# Designing a minibinder against a Senegalimassilia anaerobia endonuclease

The target was an endonuclease from Senegalimassilia anaerobia, possibly just one domain of it, and the binder was a 66-residue miniprotein. All structures and outcomes here were computed predictions of their interface, not measurements.

Target sequence: MSNLEKRAVDATAAYLCSKGYDVLDMLDGNEAVKIVARDNDTDETVFVSVQLRQRASDAEPAQPQRAEYEAEACEWLADHGNLGKCRFDAVLLTVAGDGRALLRHHINCLGTF

Starting binder: MSEEEVEEALDNMIILLGVFPDLNEEELENEEELFATSAKAEGLSESELRRGLRFARRIRRMRERQ

Co-folded model of the target and the binder:
């Protein structure tokens, strides 16, 4: 994972912390699930992907596929046990220039459940 | 945009989240939330900058599980 991708994951973890999530794990080796967090408002375990768009003019990166999310979430849960409700989220960071970044948090990115 | 500029923007976001954790620009309808930060590092007091850097170190420590 590149240095920029690591920084994007760090910024996403910071964002989740600022919103009251508990960050449970950071999984740099995964394709989809980069962060595992607890949403204290909904009482869900959240598997979060992170994508970085280095310029607003760039095409939006493809979201990871459901199969990748599910395989990686199952692996994590096998190590940590059943934690109740689970959710899949996606975060997209876009660098807007002038030292600014925008963050889009897509809650339940794989469906409405 | 250079790699350094991208790094700066991401680092600034982490610092500013440590100072102003509720800073948003706009919330999208439905299941999405948009967050944007201002990169005006010039506006931070010494104590604010210290708090933001402390927060950034906390985030970095989470990552140190290698």
């Amino acid at each position: 994972m590149s240095n920029l991708e690591k920084r994007a994951v760090d910024a996403t973890a910071a964002y989740l912390c600022s919103k009251g999530y508990d960050v449970l794990d950071m999984l740099d080796g995964n394709e989809a699930v980069k962060i595992v967090a607890r949403d204290n408002d909904t009482d869900e375990t959240v598997f979060v992907s992170v994508q970085l768009r280095q310029r607003a003019s760039d095409a939006e990166p493809a979201q990871p596929q459901r199969a990748e999310y599910e395989a990686e979430a199952c692996e994590w849960l096998a190590d940590h046990g059943n934690l109740g409700k689970c959710r899949f989220d996606a975060v997209l960071l876009t660098v807007a220039g002038d030292g600014r970044a925008l963050l889009r948090h897509h809650i339940n990115c794989l469906g409405t459940f | 945009m250079s790699e350094e500029e991208v790094e700066e923007a991401l680092d600034n976001m982490i610092i500013l989240l440590g100072v102003f954790p509720d800073l948003n620009e706009e919330e999208l309808e439905n299941e999405e939330e948009l967050f944007a930060t201002s990169a005006k590092a010039e506006g931070l007091s010494e104590s604010e900058l210290r708090r933001g850097l402390r927060f950034a170190r906390r985030i970095r420590r989470m990552r140190e599980r290698q």

The binder's first helix laid Val6, Leu10, Met13, Ile14 and Leu17 against a largely nonpolar surface formed by the target's opening helix and neighboring strands. Its second strand paired, backbone to backbone, with the target strand running through Ala101, Leu103 and His105. From its third helix, Phe55, Ile59 and Met62 added packing, while Arg63 formed salt bridges with target Asp10 and Asp28.

Each step mutated the reference, meaning the best binder so far.

## Step 1. Position 17

Leucine 17, which rested on target Ala14 and Tyr15 from the first helix, was mutated to phenylalanine. In the presence of this mutation, predicted binding appeared unaffected. The ring kept those neighbors and also reached target Ser18 and Leu103, so there seemed to be room for it but little reward. The reference stayed as it was.

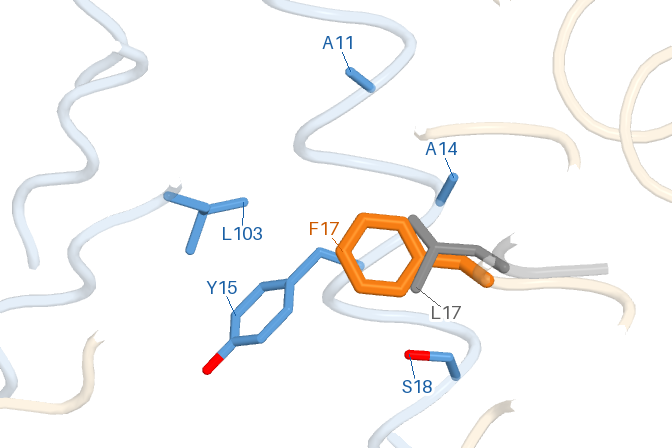
Leucine 17 to phenylalanine near target Ala14, Tyr15, Ser18 and Leu103, with the old side chain gray, the new one orange and target residues blue. Dashes in these pictures mark polar contacts in a single prediction; the description keeps to bonds found in a majority of the models.

## Step 2. Positions 6 and 34

Valine 6 was mutated to leucine and leucine 34 to alanine. The valine had nestled against target Leu4, Gln54 and Val95, while Leu34, in the pairing strand, only grazed target Leu102 and Leu103. What followed for predicted binding was severe impairment, and both mutations were dropped. The variant could not be placed reliably on the target, leaving no contacts to show which was responsible.

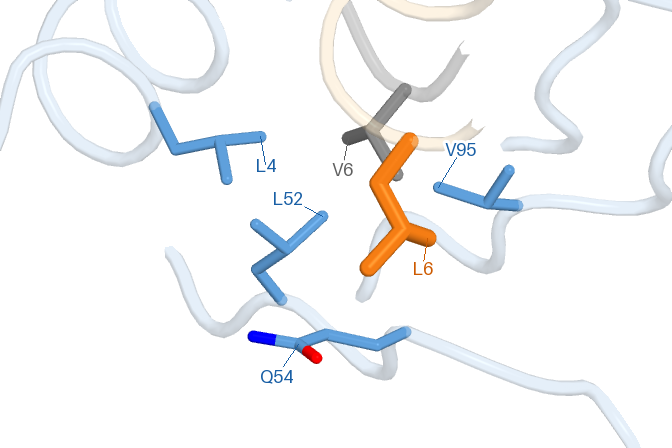
Valine 6 to leucine among target Leu4, Leu52, Gln54 and Val95.

## Step 3. Positions 3 and 31

Glutamate 3, lying against target Leu4, became glutamine, and glutamate 31, which skimmed target His105 through Ile107, became arginine. The pair's predicted effect was a probable wash. Gln3 kept its contact, and Arg31 gained packing and a backbone hydrogen bond with target Ile107. Binder Phe55 lost target Cys17, perhaps offsetting that gain. Neither mutation was kept.

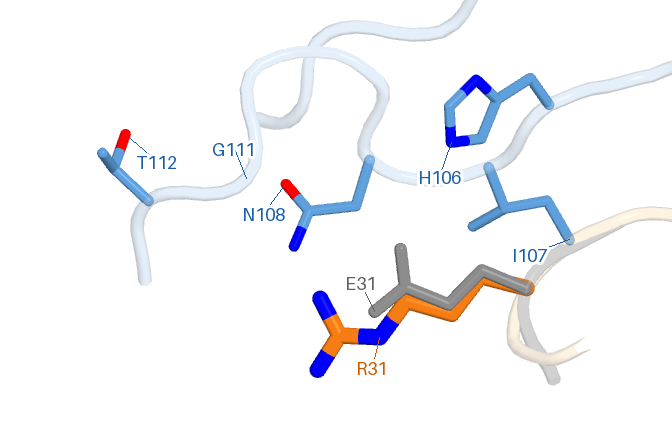
Glutamate 31 to arginine near target His106, Ile107 and Asn108.

## Step 4. Positions 11, 33 and 34

The mutations were aspartate 11 to glutamate, glutamate 33 to aspartate and leucine 34 to valine. Asp11 had formed a salt bridge with target Arg7, Glu33 had hydrogen-bonded to target Tyr15 and the His105 backbone, and Leu34 had made only glancing contact. Next to the reference, this variant was predicted to bind better, and it became the new reference.

Glu11 preserved the salt bridge, although binder Glu7 lost its own to the same arginine. Asp33 and Val34 merely brushed the target strand. Valine's preference for strands or glutamate's longer reach may have helped, but the contacts did not explain the gain, and no mutation could be credited alone.

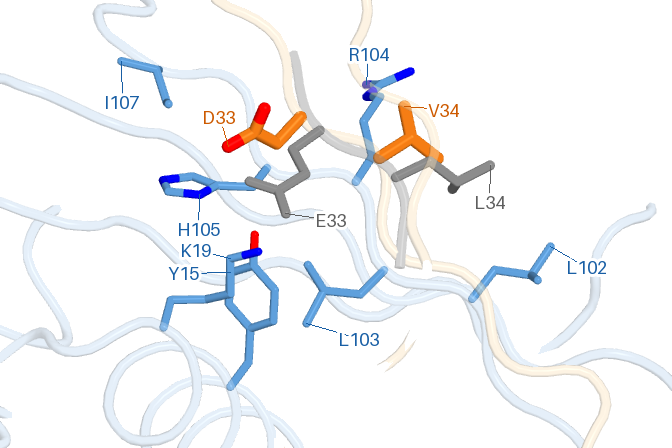
Glutamate 33 to aspartate and leucine 34 to valine near target Tyr15 and Leu102 through His105.

## Step 5. Positions 17 and 32

Leucine 17, still on target Ala14 and Tyr15, was mutated to phenylalanine, and glutamate 32, now only faintly touching target His105, to arginine. Once both were in the sequence, predicted affinity was higher, and this became the reference.

Phe17 again extended to target Ser18 and Leu103. Arg32 leaned on target Ile107 and made the backbone bond to His105 that binder position 33 had originally held, while binder Phe35 lost its bond to target Leu103. This suggested that the strand pairing had slid by one residue. Phe17 alone had been neutral, which pointed toward Arg32, but that comparison predated step 4.

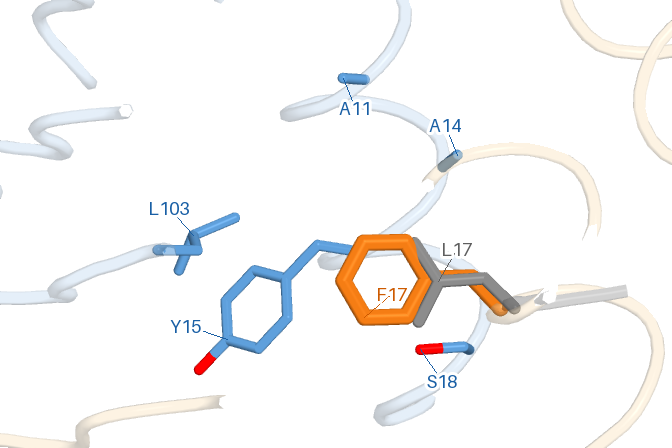
Leucine 17 to phenylalanine beside target Ala14, Tyr15, Ser18 and Leu103.

## Step 6. Positions 58 and 60

In the third helix, arginine 58 became lysine and arginine 60 became isoleucine. Arg58 had grazed target Cys17, and Arg60 had sat near the like charge of target Arg7. In the presence of these mutations, predicted binding appeared greatly diminished, and they were discarded. No dependable bound arrangement emerged. Removing a repulsion would ordinarily help, so the old contacts offered no explanation; the arginines may have supported the binder's own fold.

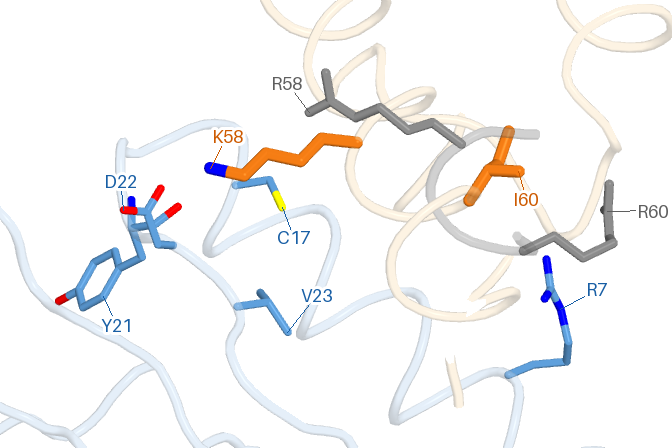
Arginine 58 to lysine and arginine 60 to isoleucine, overlaid on the earlier pose near target Arg7, Cys17 and Val23.

## Step 7. Position 11

The binder was changed by mutating glutamate 11, a salt-bridge partner of target Arg7, to serine. A large impairment in predicted binding followed, and the glutamate stayed. Ser11 still hydrogen-bonded to the arginine, and a new salt bridge between binder Lys40 and target Asp98 did not make up the loss. The likely lesson was that a short, neutral hydroxyl could not replace a negative charge here.

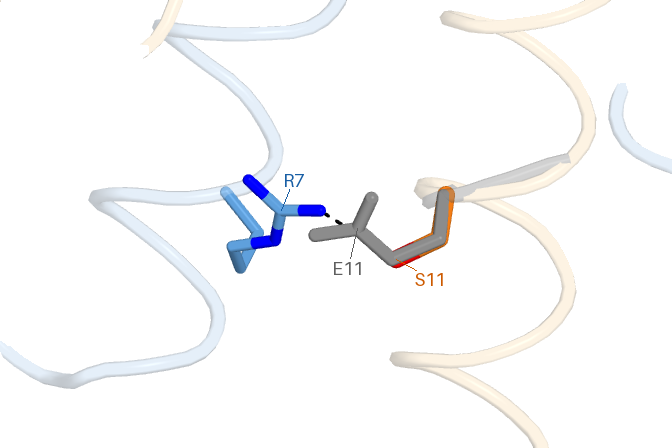
Glutamate 11 to serine opposite target Arg7.

## Step 8. Positions 11 and 63

Glutamate 11, paired with target Arg7, was mutated to tryptophan, and arginine 63 to tyrosine. Arg63 had bridged to target Asp10 and Asp28, hydrogen-bonded to the Lys6 backbone and lain against Met26. The predicted effect was a probable impairment, and a large one, so neither was retained.

Trp11 simply rested on Arg7, and Tyr63 kept only Met26. Exchanging complementary charges for aromatic packing was the likely cost, even though binder Glu7 regained its bridge to Arg7. The share due to position 63 could not be separated.

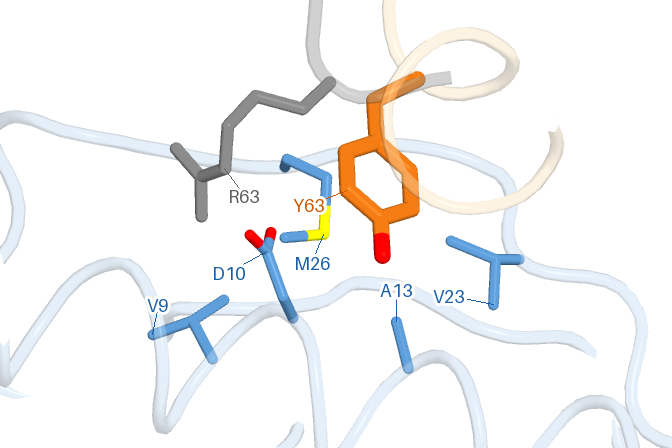
Arginine 63 to tyrosine near target Asp10, Val23 and Met26, with the old binder overlaid on the new pose.

## Step 9. Position 1

Methionine 1, which touched target Val95 from the binder's tip, was mutated to tyrosine. Next to the reference, the variant was predicted to bind far worse and was set aside. Tyr1 kept Val95 and added target Arg55 and Gly97, and binder Asn12 gained a hydrogen bond to the target's Gly99 backbone. These extra contacts left the decline unexplained.

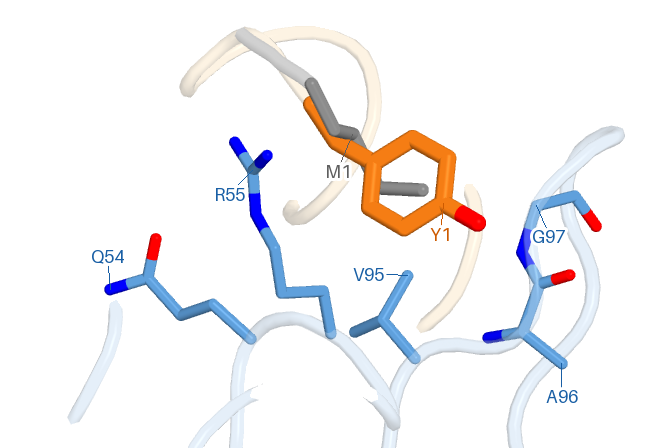
Methionine 1 to tyrosine near target Arg55, Val95 and Gly97.

## Step 10. Position 35

Phenylalanine 35, lying on target Leu102 from the pairing strand, was mutated to glutamate. Once it was in the sequence, predicted affinity was higher, and the variant became the reference. Glu35 still touched Leu102 and added a salt bridge with target Arg100. Its methylene groups apparently supplied enough packing, while its carboxylate met a charge the ring had left unpaired.

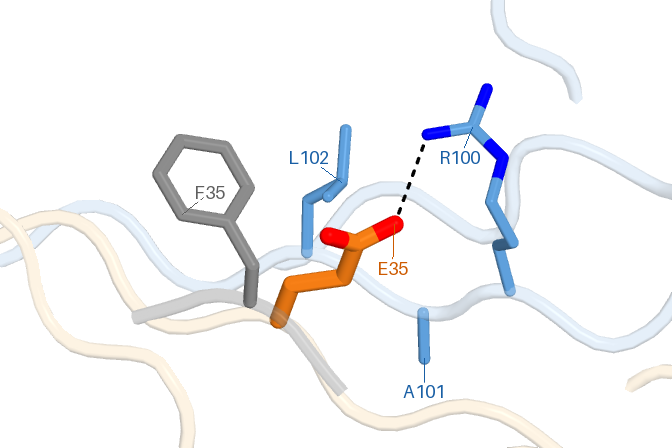
Phenylalanine 35 to glutamate beside target Arg100, Ala101 and Leu102.

## Step 11. Position 36

Alanine 36, whose backbone hydrogen-bonded to that of target Ala101, was mutated to phenylalanine. In its presence, predicted binding appeared diminished, and the alanine was kept. Phe36 preserved the bond and pressed against Ala101, but binder Met13 lost target Leu102 and binder Val34 lost target Tyr15. The ring may have been too bulky, unsettling the packing around it.

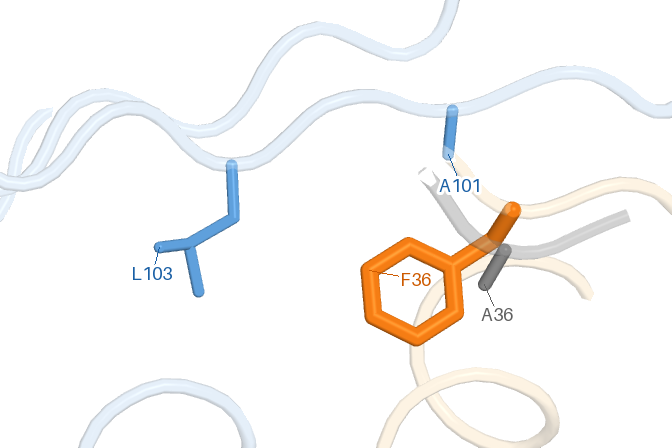
Alanine 36 to phenylalanine near target Ala101 and Leu103.

## Step 12. Position 48

The binder was changed by mutating glutamate 48, a third-helix residue with no lasting target contact, to glutamine. No net effect on predicted binding followed, and the reference stood. Gln48 also stayed clear of the target, which probably explained why the charge mattered so little.

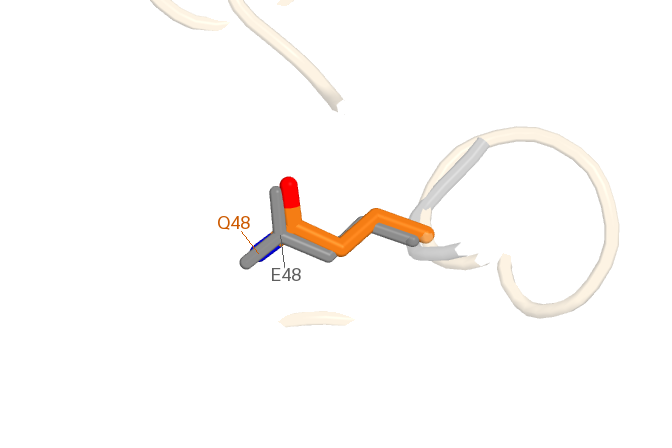
Glutamate 48 to glutamine, with no target residue near enough to draw.

## Step 13. Position 38

Serine 38, in the second helix, was mutated to phenylalanine. It had sat against target Gly99, their backbones hydrogen-bonded. The predicted effect was a probable impairment, so the serine stayed. Phe38 lay on target Arg100 instead, and farther away, binder Glu25 and Asn30 lost their bonds to target Lys19 and Ile107. A large ring beside this loop may have shifted how the whole binder sat.

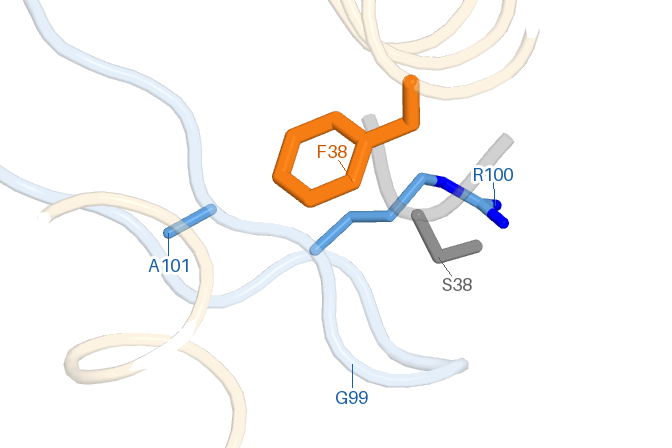
Serine 38 to phenylalanine near target Gly99, Arg100 and Ala101, with the old binder overlaid on the new pose.

## Step 14. Positions 12, 36 and 38

Asparagine 12 became tyrosine, and alanine 36 and serine 38 each became phenylalanine. Asn12 had no persistent target contact, while the other two held the backbones of target Ala101 and Gly99. Next to the reference, the variant was predicted to bind far worse and was not adopted.

Tyr12 found no steady partner. The phenylalanines kept their backbone bonds and packed along the target's Gly99 to Ala101 stretch, but binder Val6, Met13 and Val34 each lost a nonpolar contact, consistent with crowding.

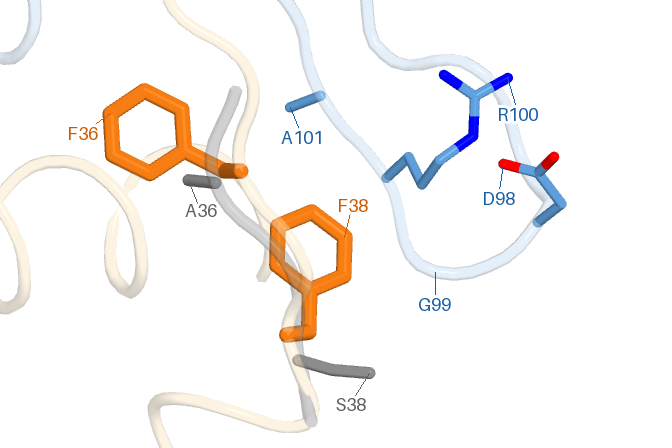
Alanine 36 and serine 38 to phenylalanine along target Asp98 through Ala101.

## Step 15. Positions 6, 36 and 38

Valine 6, set against target Leu4, Gln54 and Val95, became leucine, while alanine 36 and serine 38, bonded to target Ala101 and Gly99, became phenylalanine. With these in the sequence, predicted affinity was far lower, and none was kept. Leu6 retained the valine's partners, but binder Met13 again lost target Leu102. The rings were the likelier cause, although leucine was never tried alone.

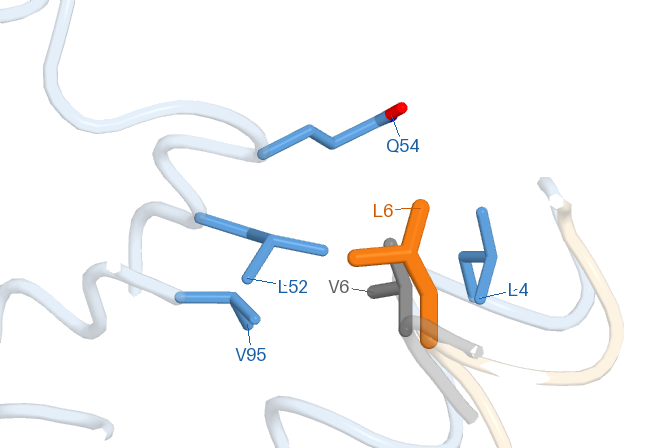
Valine 6 to leucine beside target Leu4, Leu52, Gln54 and Val95.

## Step 16. Positions 36 and 38

Alanine 36 and serine 38, the backbone partners of target Ala101 and Gly99, were both mutated to phenylalanine. In their presence, predicted binding appeared greatly diminished, and the reference was unchanged. The backbone bonds survived, but binder Val6, Met13 and Met62 lost target Val95, Leu102 and Met26, respectively. The pair alone was thus enough for a large loss, probably because its bulk disturbed packing across the interface.

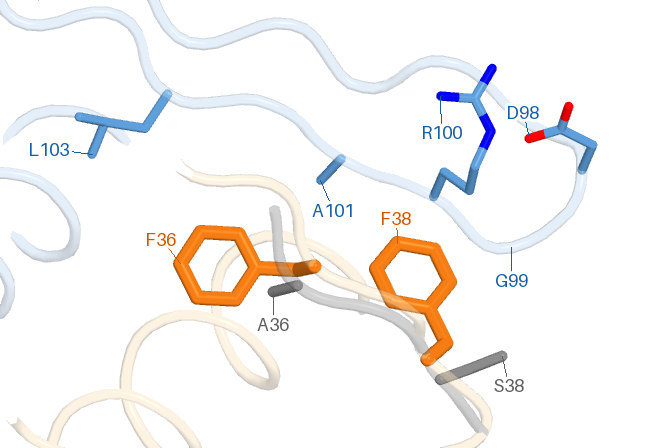
Alanine 36 and serine 38 to phenylalanine near target Gly99, Arg100, Ala101 and Leu103.

## Step 17. Positions 36, 38 and 62

Alanine 36 and serine 38, still paired with target Ala101 and Gly99, became phenylalanine, and methionine 62, resting on target Val23 and Met26, became leucine. Severe impairment of predicted binding followed, and the variant was dropped. The shorter Leu62 touched only Val23, but the rings alone had also cost the Met26 contact, so the leucine's own effect remained unclear.

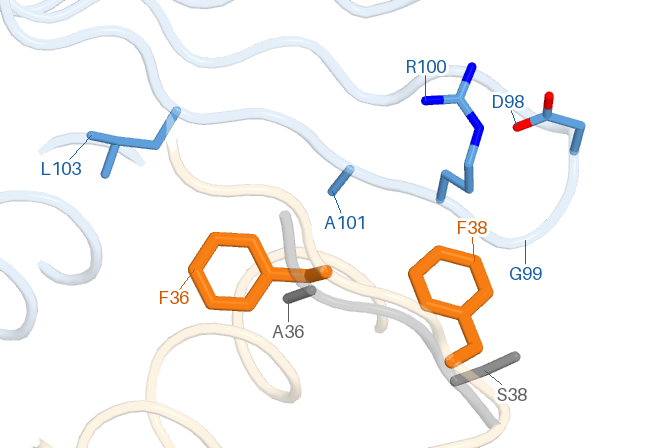
Alanine 36 and serine 38 to phenylalanine beside target Asp98 through Ala101 and Leu103.

## The resulting design and what the target wants

The best design came from step 10 and was predicted to bind far better than the start, with a confidently modelled interface. It carried Glu11, Phe17, Arg32, Asp33, Val34 and Glu35.

Final binder: MSEEEVEEALENMIILFGVFPDLNEEELENERDVEATSAKAEGLSESELRRGLRFARRIRRMRERQ

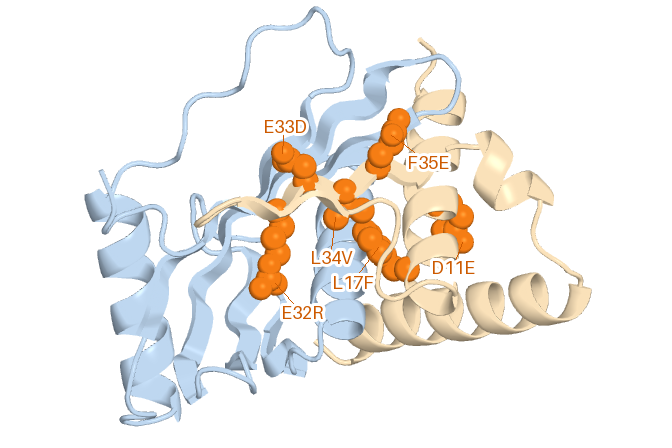
The final complex, with the target pale blue, the binder pale orange and the side chains that differ from the start as orange spheres.

The predictions favored a nonpolar face on the binder's first helix, with Val6, Leu10, Met13, Ile14 and Phe17 covering target residues including Leu4, Ala14, Tyr15, Leu52, Val95 and Leu103. Binder Phe55, Ile59 and Met62 extended that surface, although most of these positions were never varied alone. Alongside it, the backbones of binder positions 30, 32, 34, 36 and 38 paired with target Ile107, His105, Leu103, Ala101 and Gly99.

Around this core, the predictions favored complementary charges: an acid at binder position 11 for target Arg7, glutamate at 35 for target Arg100 and, less certainly, arginine at 63 for target Asp10 and Asp28. They favored small side chains at binder positions 36 and 38, and disfavored phenylalanine at either, tyrosine at position 1 and replacing Arg58 and Arg60 together. Matching a charge helped predicted binding, whereas adding bulk often brought new contacts and a poorer predicted result.